# Reworking a minibinder against a DUF2190 protein

The starting design is a 73-residue minibinder that lays its β-sheet against a DUF2190 domain-containing protein from Verrucomicrobiota. All structures and binding outcomes here are computed predictions, untested by experiment.

Target: MKISNNNTGTHSGHITKLASVNIGQKHLLGVFGKYYTQVEVCKADQAPFGVMTDIASINEPINVAILGNTGTSLKMVAAVAIKAGSMVFTADNGRIQALPTVKGNYYEIGMALTDAEKDDDVEVASCVARKVTI

Starting design: SRAVAIVKRDRPDIVEARLVEKTPKWHLAEARLRDGSDADAYLILNPDGIVRKIKIFEDDGHVSLYPNINERQ

Co-folded model of the target and the binder:
């Protein structure tokens, strides 16, 4: 039997997935892997479903906070300096950025609640990912 | 199972576990916690059945990790 959402119910907006890649840092944005039971690191042009709150080796279970569904702010990793009150968007390597300036498809995922420098954690009032084309 | 019996001695709040994944390098069991907990628990085992790691995902999203059942965070 494989891990499934039916056996690992959501807990206050969290869900268990299997890491399909090595997850070396907490608070990275996650997308489905090859199977819906899996999660991997989000790229800038992908719609994340949640934030991985844990580190994991490949095939290890990992907790994922579902965007817009925990009733709490979520920590995310800044790819660039971010100002509190700005909307935040997907960046590469499961990180977040301010409004992108490079043409492409991105996803808006919430509002920053704290100032942060590059590589810092940001508290985010998260929402379901919304596609934005620059 | 034997892995469940060993873990229950050290973590008596784990009431049952079932194997959910096997790989050549490790096995995964899903465990339940007794009483007052909505947490999910996972046992990561060596192929010989020895528990290598326990992960507990708390209801609020906190992750507890028990390497060798000694909790040094």

The binder's Phe57 rests on target Thr16, Pro61, Ile62 and Asn63, with binder Tyr42, Trp26 and Leu28 packing nearby. Binder Lys55 forms salt bridges with target Asp54 and Glu60, and binder Lys53 also pairs with that glutamate. Each step mutates the baseline, meaning the best binder so far.

## 1. Tyr42→Phe and Lys55→Arg

With Tyr42→Phe and Lys55→Arg, predicted affinity falls below the baseline's. Phenylalanine lacks the hydroxyl that bonded to target Thr16, and arginine may fit poorly where lysine reached the target's acids and the backbone of its Ile55 and Pro61. The variant cannot be placed reliably, so both explanations are tentative.

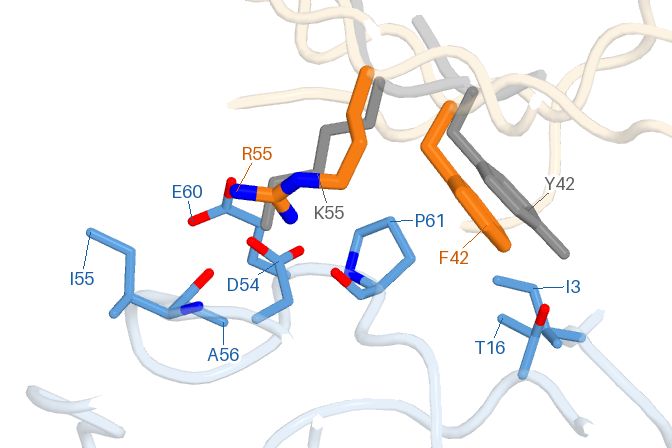
Lys55→Arg and Tyr42→Phe overlaid on the earlier pose, with old side chains gray, new ones orange, and target residues including Thr16, Asp54 and Glu60 blue. The close-ups each come from a single predicted structure, whose polar contacts are dashed; the text goes by what most predictions agree on, which may be fewer bonds.

## 2. Glu21→Ile and Asp59→Arg

With Glu21→Ile and Asp59→Arg, modelled binding improves. Ile21 makes no lasting contact, and Arg59 gives up aspartate's hydrogen bond to target Ser12, so neither obviously explains the gain. It may come from a shift that brings binder Trp26 against target Leu18 and into a hydrogen bond with the target's Asn59 backbone. Both mutations are kept.

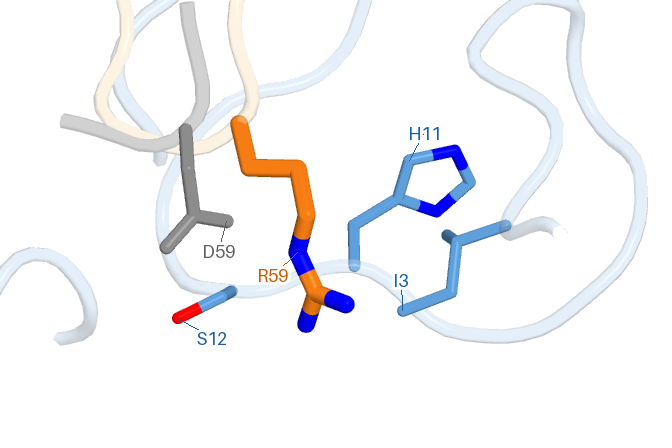
Asp59→Arg with target Ile3, His11 and Ser12.

## 3. Asp38→Tyr and Tyr42→Ser

The Asp38→Tyr, Tyr42→Ser variant is predicted to bind about as well as the baseline. Tyr38 only grazes target Ser4 and Asn5, while the small Ser42 keeps target Pro61 but loses Thr16. As the binder shifts, extra packing by its Trp26 may offset the loss of its Lys53 salt bridge. Neither mutation is kept.

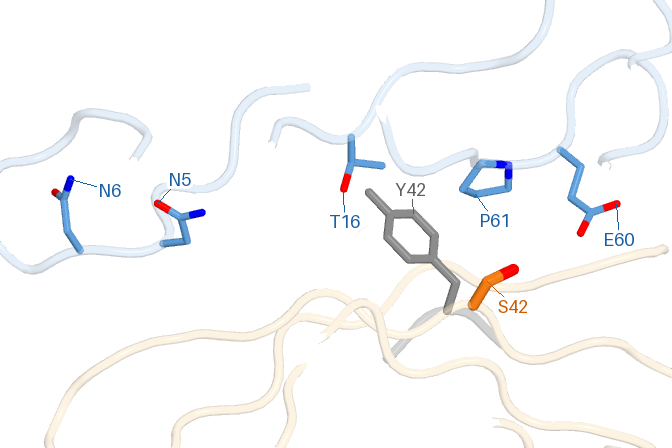
Tyr42→Ser with target Thr16, Glu60 and Pro61.

## 4. Tyr42→Lys and Phe57→Tyr

Together, Tyr42→Lys and Phe57→Tyr sharply lower computed affinity. Both original rings lay against target Thr16 and Pro61. Burying a charge and a new hydroxyl there is plausibly costly, though no dependable pose emerges to show it.

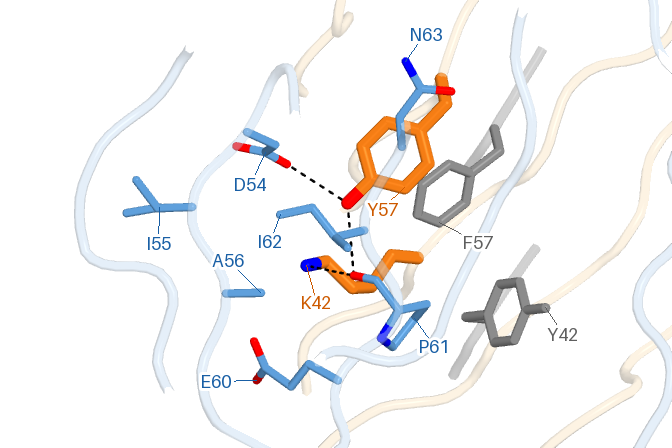
Phe57→Tyr and Tyr42→Lys with target Pro61, Ile62 and Asn63.

## 5. Asp60→Thr and Gly61→Ser

Under Asp60→Thr and Gly61→Ser, predicted binding is severely impaired. Asp60's backbone bonded to target His14, and Gly61 brushed target His14 and Asn63. The variant's placement is uncertain. Aspartate and glycine suit tight turns, so their replacements may strain this link between strands.

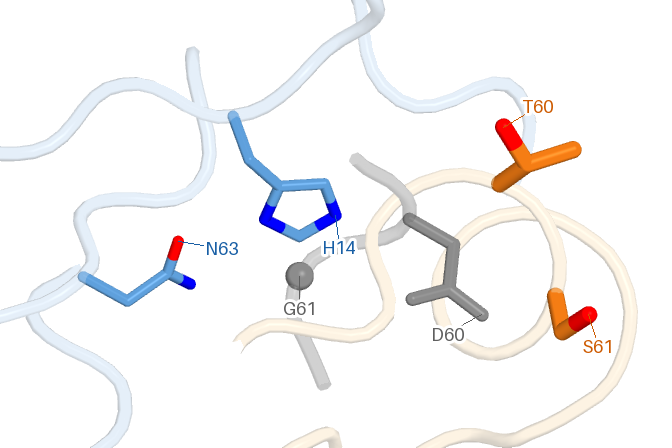
Gly61→Ser and Asp60→Thr overlaid on the earlier pose, with target His14 and Asn63.

## 6. Lys25→Tyr and Asp40→Ser

The expected effect of Lys25→Tyr and Asp40→Ser is stronger binding. Tyr25 settles against target Asn59, which lysine hardly reached. Ser40 loses aspartate's contacts with target Asn5 and only skims Ser4. The ring's broader surface may outweigh that loss. Both mutations join the baseline.

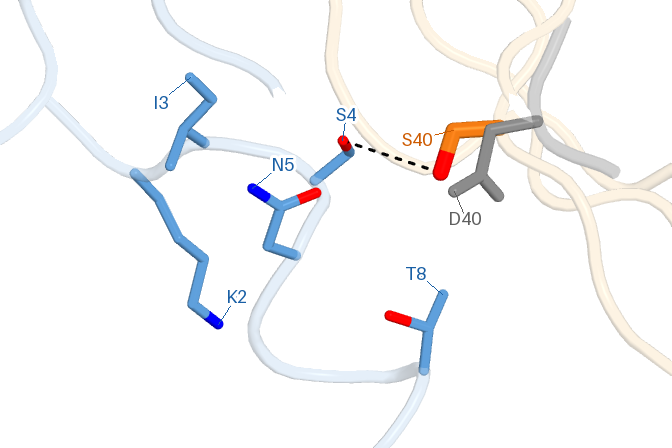
Asp40→Ser with target Ser4, Asn5 and Thr8.

## 7. Asp10→Tyr and Asp60→Asn

Asp10→Tyr and Asp60→Asn lift predicted affinity above the baseline's. Position 10, in the binder's helix, has no stable target contact before or after, and Asn60 stays marginal near target His14. Binder Arg52 even loses a salt bridge to target Glu60, so the contacts leave the gain unexplained. Both mutations carry forward.

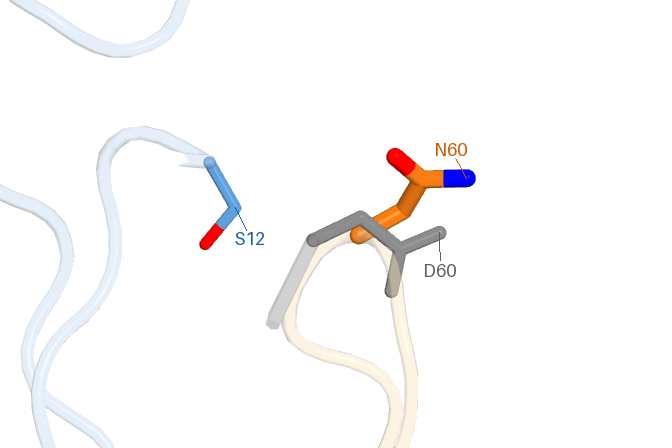
Asp60→Asn with target Ser12.

## 8. Trp26→Tyr and Phe57→Gln

With Trp26→Tyr and Phe57→Gln, modelled binding weakens. The binder docks differently: Gln57 hydrogen-bonds to target Thr53, and Tyr26 takes over target Thr16 and Pro61, which Phe57 had covered. A flexible amide is probably a poor substitute for that ring.

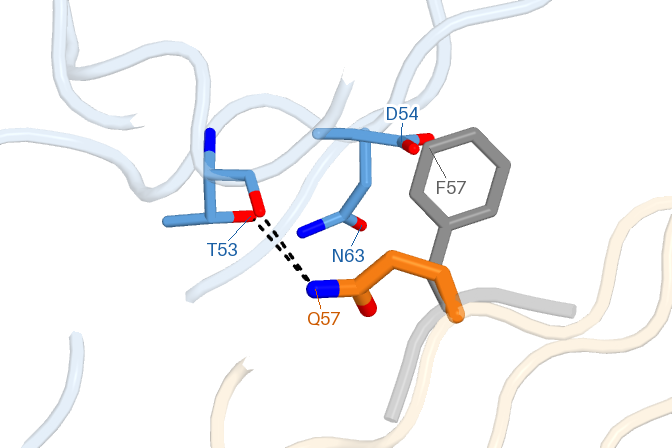
Phe57→Gln with target Thr53, Asp54 and Asn63, the old binder overlaid on the new pose.

## 9. Tyr42→Glu and Phe57→His

Versus the baseline, the Tyr42→Glu, Phe57→His variant is predicted to be much the weaker binder. No convincing pose is found. As in step 4, charged or more polar groups replace the rings over target Thr16 and Pro61, suggesting that this patch prefers nonpolar cover.

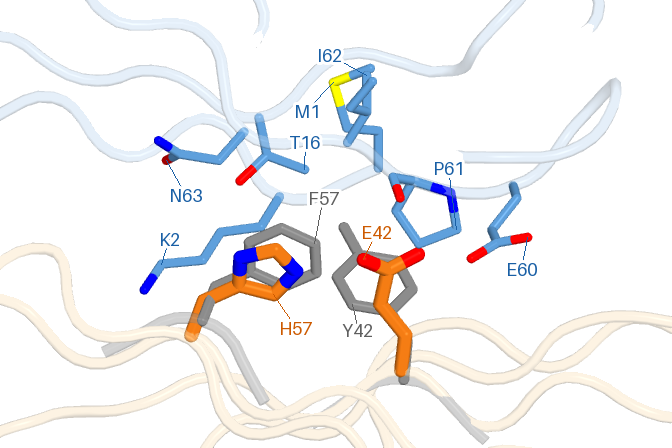
Phe57→His and Tyr42→Glu overlaid on the earlier pose, with target Thr16, Pro61, Ile62 and Asn63.

## 10. Arg52→Gln and Gly61→Arg

Arg52→Gln and Gly61→Arg greatly lower computed affinity. Gln52 loses a faint contact with target Glu60, Arg61 merely grazes target His14, and the binder shifts. These contacts explain little, but this step and step 5 both fit a need for glycine's backbone freedom.

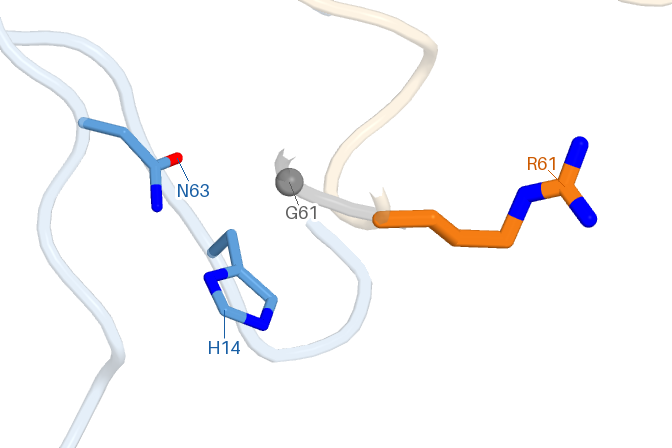
Gly61→Arg with target His14 and Asn63.

## 11. Ile21→Phe and Phe57→Asp

Under Ile21→Phe and Phe57→Asp, predicted binding is badly impaired. Phe21 loses isoleucine's contact with target Met1. Asp57 exchanges broad packing for a hydrogen bond to target Thr16, and in the shifted pose binder Lys55 parts from target Asp54 and Ile55. The new bond seems too little compensation.

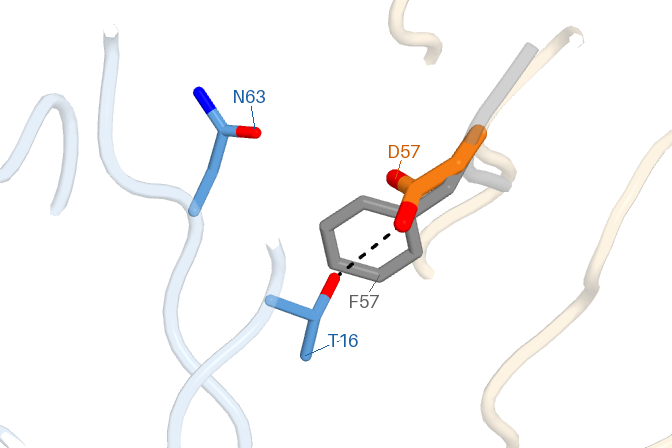
Phe57→Asp with target Thr16 and Asn63, the old binder overlaid on the new pose.

## 12. Trp26→Tyr and Arg52→Lys

The expected effect of Trp26→Tyr and Arg52→Lys is tighter binding. Tyr26 keeps target Leu18, adds Met1, and hydrogen-bonds to the target backbone at Lys2 instead of Asn59. Binder Ile21, Thr23 and Tyr25 also gain packing against the target's N-terminus, while Lys52 has no lasting contact.

Both mutations are kept. Tyr26 looks the likelier contributor, which suggests that its partner caused the setback in step 8, though it is never tested alone.

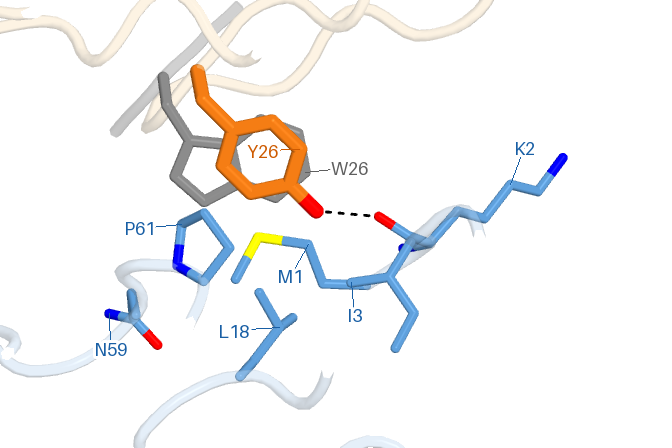
Trp26→Tyr with target Met1, Lys2, Leu18 and Asn59.

## 13. Ile21→Ser and Glu58→Asp

With Ile21→Ser and Glu58→Asp, predicted affinity drops far below the baseline's. Serine loses isoleucine's packing against target Lys2 and Ile3, and Asp58 loses the main-chain hydrogen bond to target Gly9. Both changes plausibly loosen the hold on the target's N-terminal stretch.

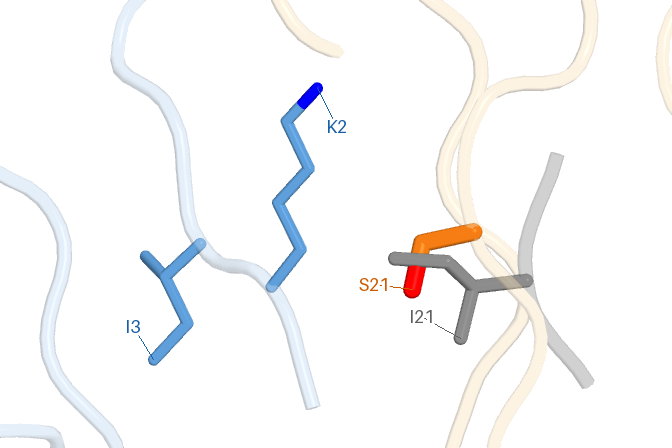
Ile21→Ser with target Lys2 and Ile3.

## 14. Asp38→Ser and Asn60→Ser

With Asp38→Ser and Asn60→Ser, modelled binding weakens greatly. Ser38 loses the backbone bonding to target Thr8, and Ser60's backbone bonds to target His14 instead of Ser12. Binder Glu58 also releases target Gly9. Side chains can apparently matter even where the backbone makes the contact.

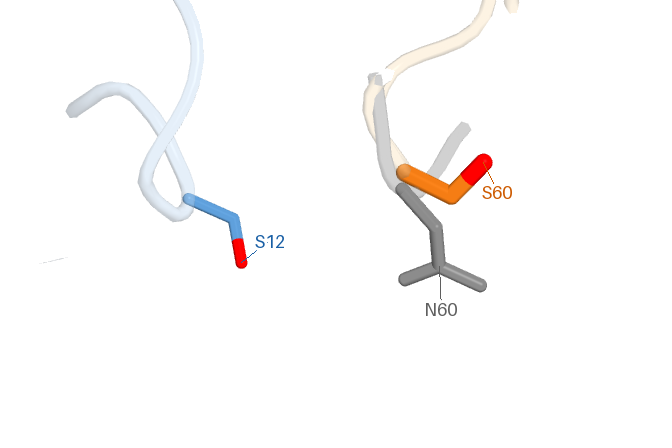
Asn60→Ser with target Ser12.

## 15. Glu30→Gln and Glu58→Tyr

The Glu30→Gln, Glu58→Tyr variant is predicted to bind far more weakly than the baseline. Gln30 lacks glutamate's hydrogen bond to target Ser4, perhaps because an amide is a weaker acceptor, and Tyr58 loses target Gly9. New bonds from binder Arg59 to target Thr10 and Ser12 do not appear to compensate.

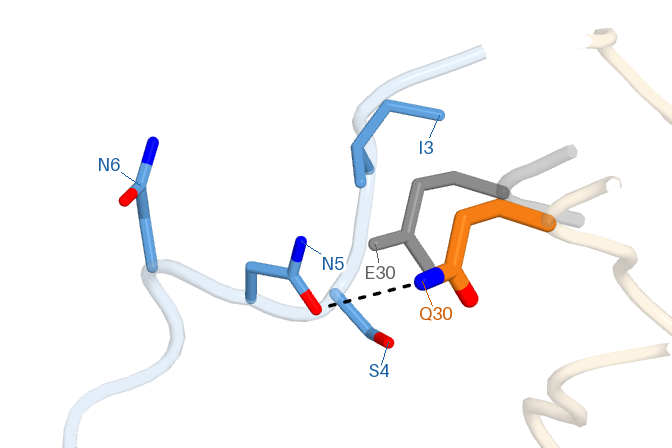
Glu30→Gln with target Ile3, Ser4, Asn5 and Asn6.

## 16. Ser40→Leu and Lys55→Arg

Ser40→Leu and Lys55→Arg cut computed affinity steeply. Leucine cannot make the hydrogen bond that Ser40 now forms with target Asn7, and arginine may disturb lysine's network around target Asp54 and Glu60. As in step 1, which also carries Arg55, no reliable pose results, but neither step isolates it.

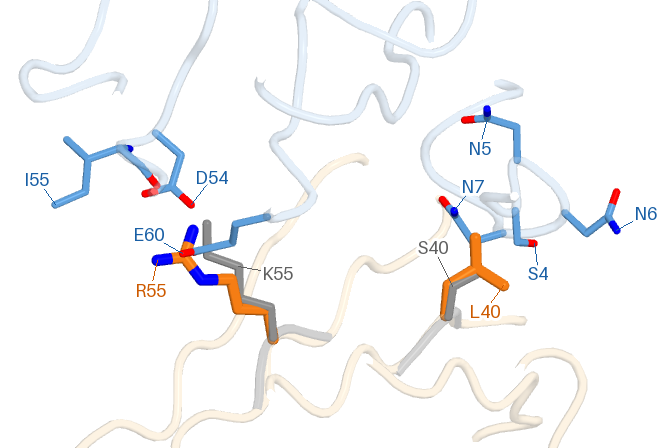
Lys55→Arg and Ser40→Leu overlaid on the earlier pose, with target Asn7, Asp54 and Glu60.

## 17. Tyr25→Gln and Val63→Leu

Under Tyr25→Gln and Val63→Leu, predicted binding is heavily impaired. Gln25 loses the ring's packing against target Met1 and Asn59. Leu63 leaves target Asn63 and scarcely reaches Asp54, so a longer side chain seems to fit less well here.

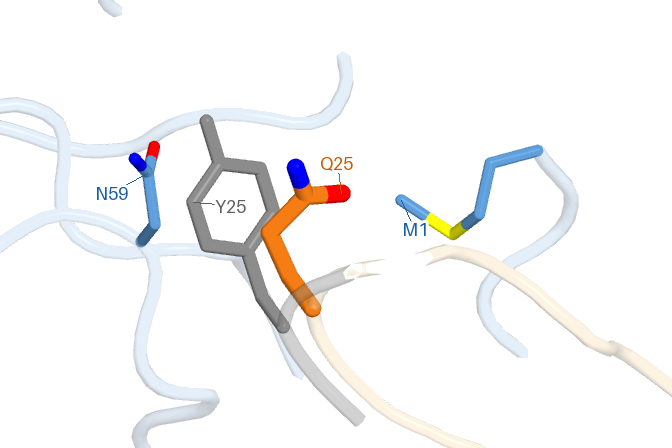
Tyr25→Gln with target Met1 and Asn59.

## What this target wants

The best design comes from step 12 and is predicted to bind far better than the start. It carries Asp10→Tyr, Glu21→Ile, Lys25→Tyr, Trp26→Tyr, Asp40→Ser, Arg52→Lys, Asp59→Arg and Asp60→Asn.

Final design: SRAVAIVKRYRPDIVEARLVIKTPYYHLAEARLRDGSDASAYLILNPDGIVKKIKIFERNGHVSLYPNINERQ

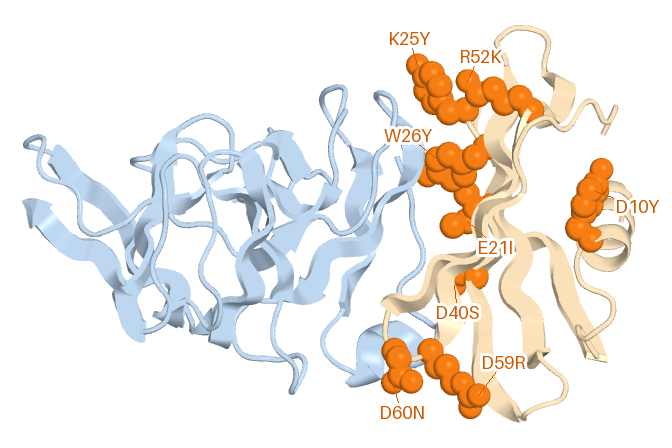
The final complex, target pale blue and binder pale orange, with side chains changed from the start as orange spheres.

Because mutations come in pairs, preferences at single positions are inferences. At the core, the predictions favor a nonpolar ring, binder Phe57, over target Thr16, Pro61, Ile62 and Asn63, with binder Tyr42 and Ile44 alongside. They also favor lysines at binder positions 53 and 55, facing the acidic patch of target Asp54 and Glu60.

Along the target's N-terminal stretch, they favor hydrophobic and aromatic packing from binder Ile21, Tyr25 and Tyr26, hydrogen-bonding side chains at binder Glu30 and Ser40, and intact backbone bonds from binder Asp38, Glu58 and Asn60.

On the binder, the predictions argue against polar replacements for Phe57, charge at position 42, arginine at 55, and any replacement of the kind tried at Gly61.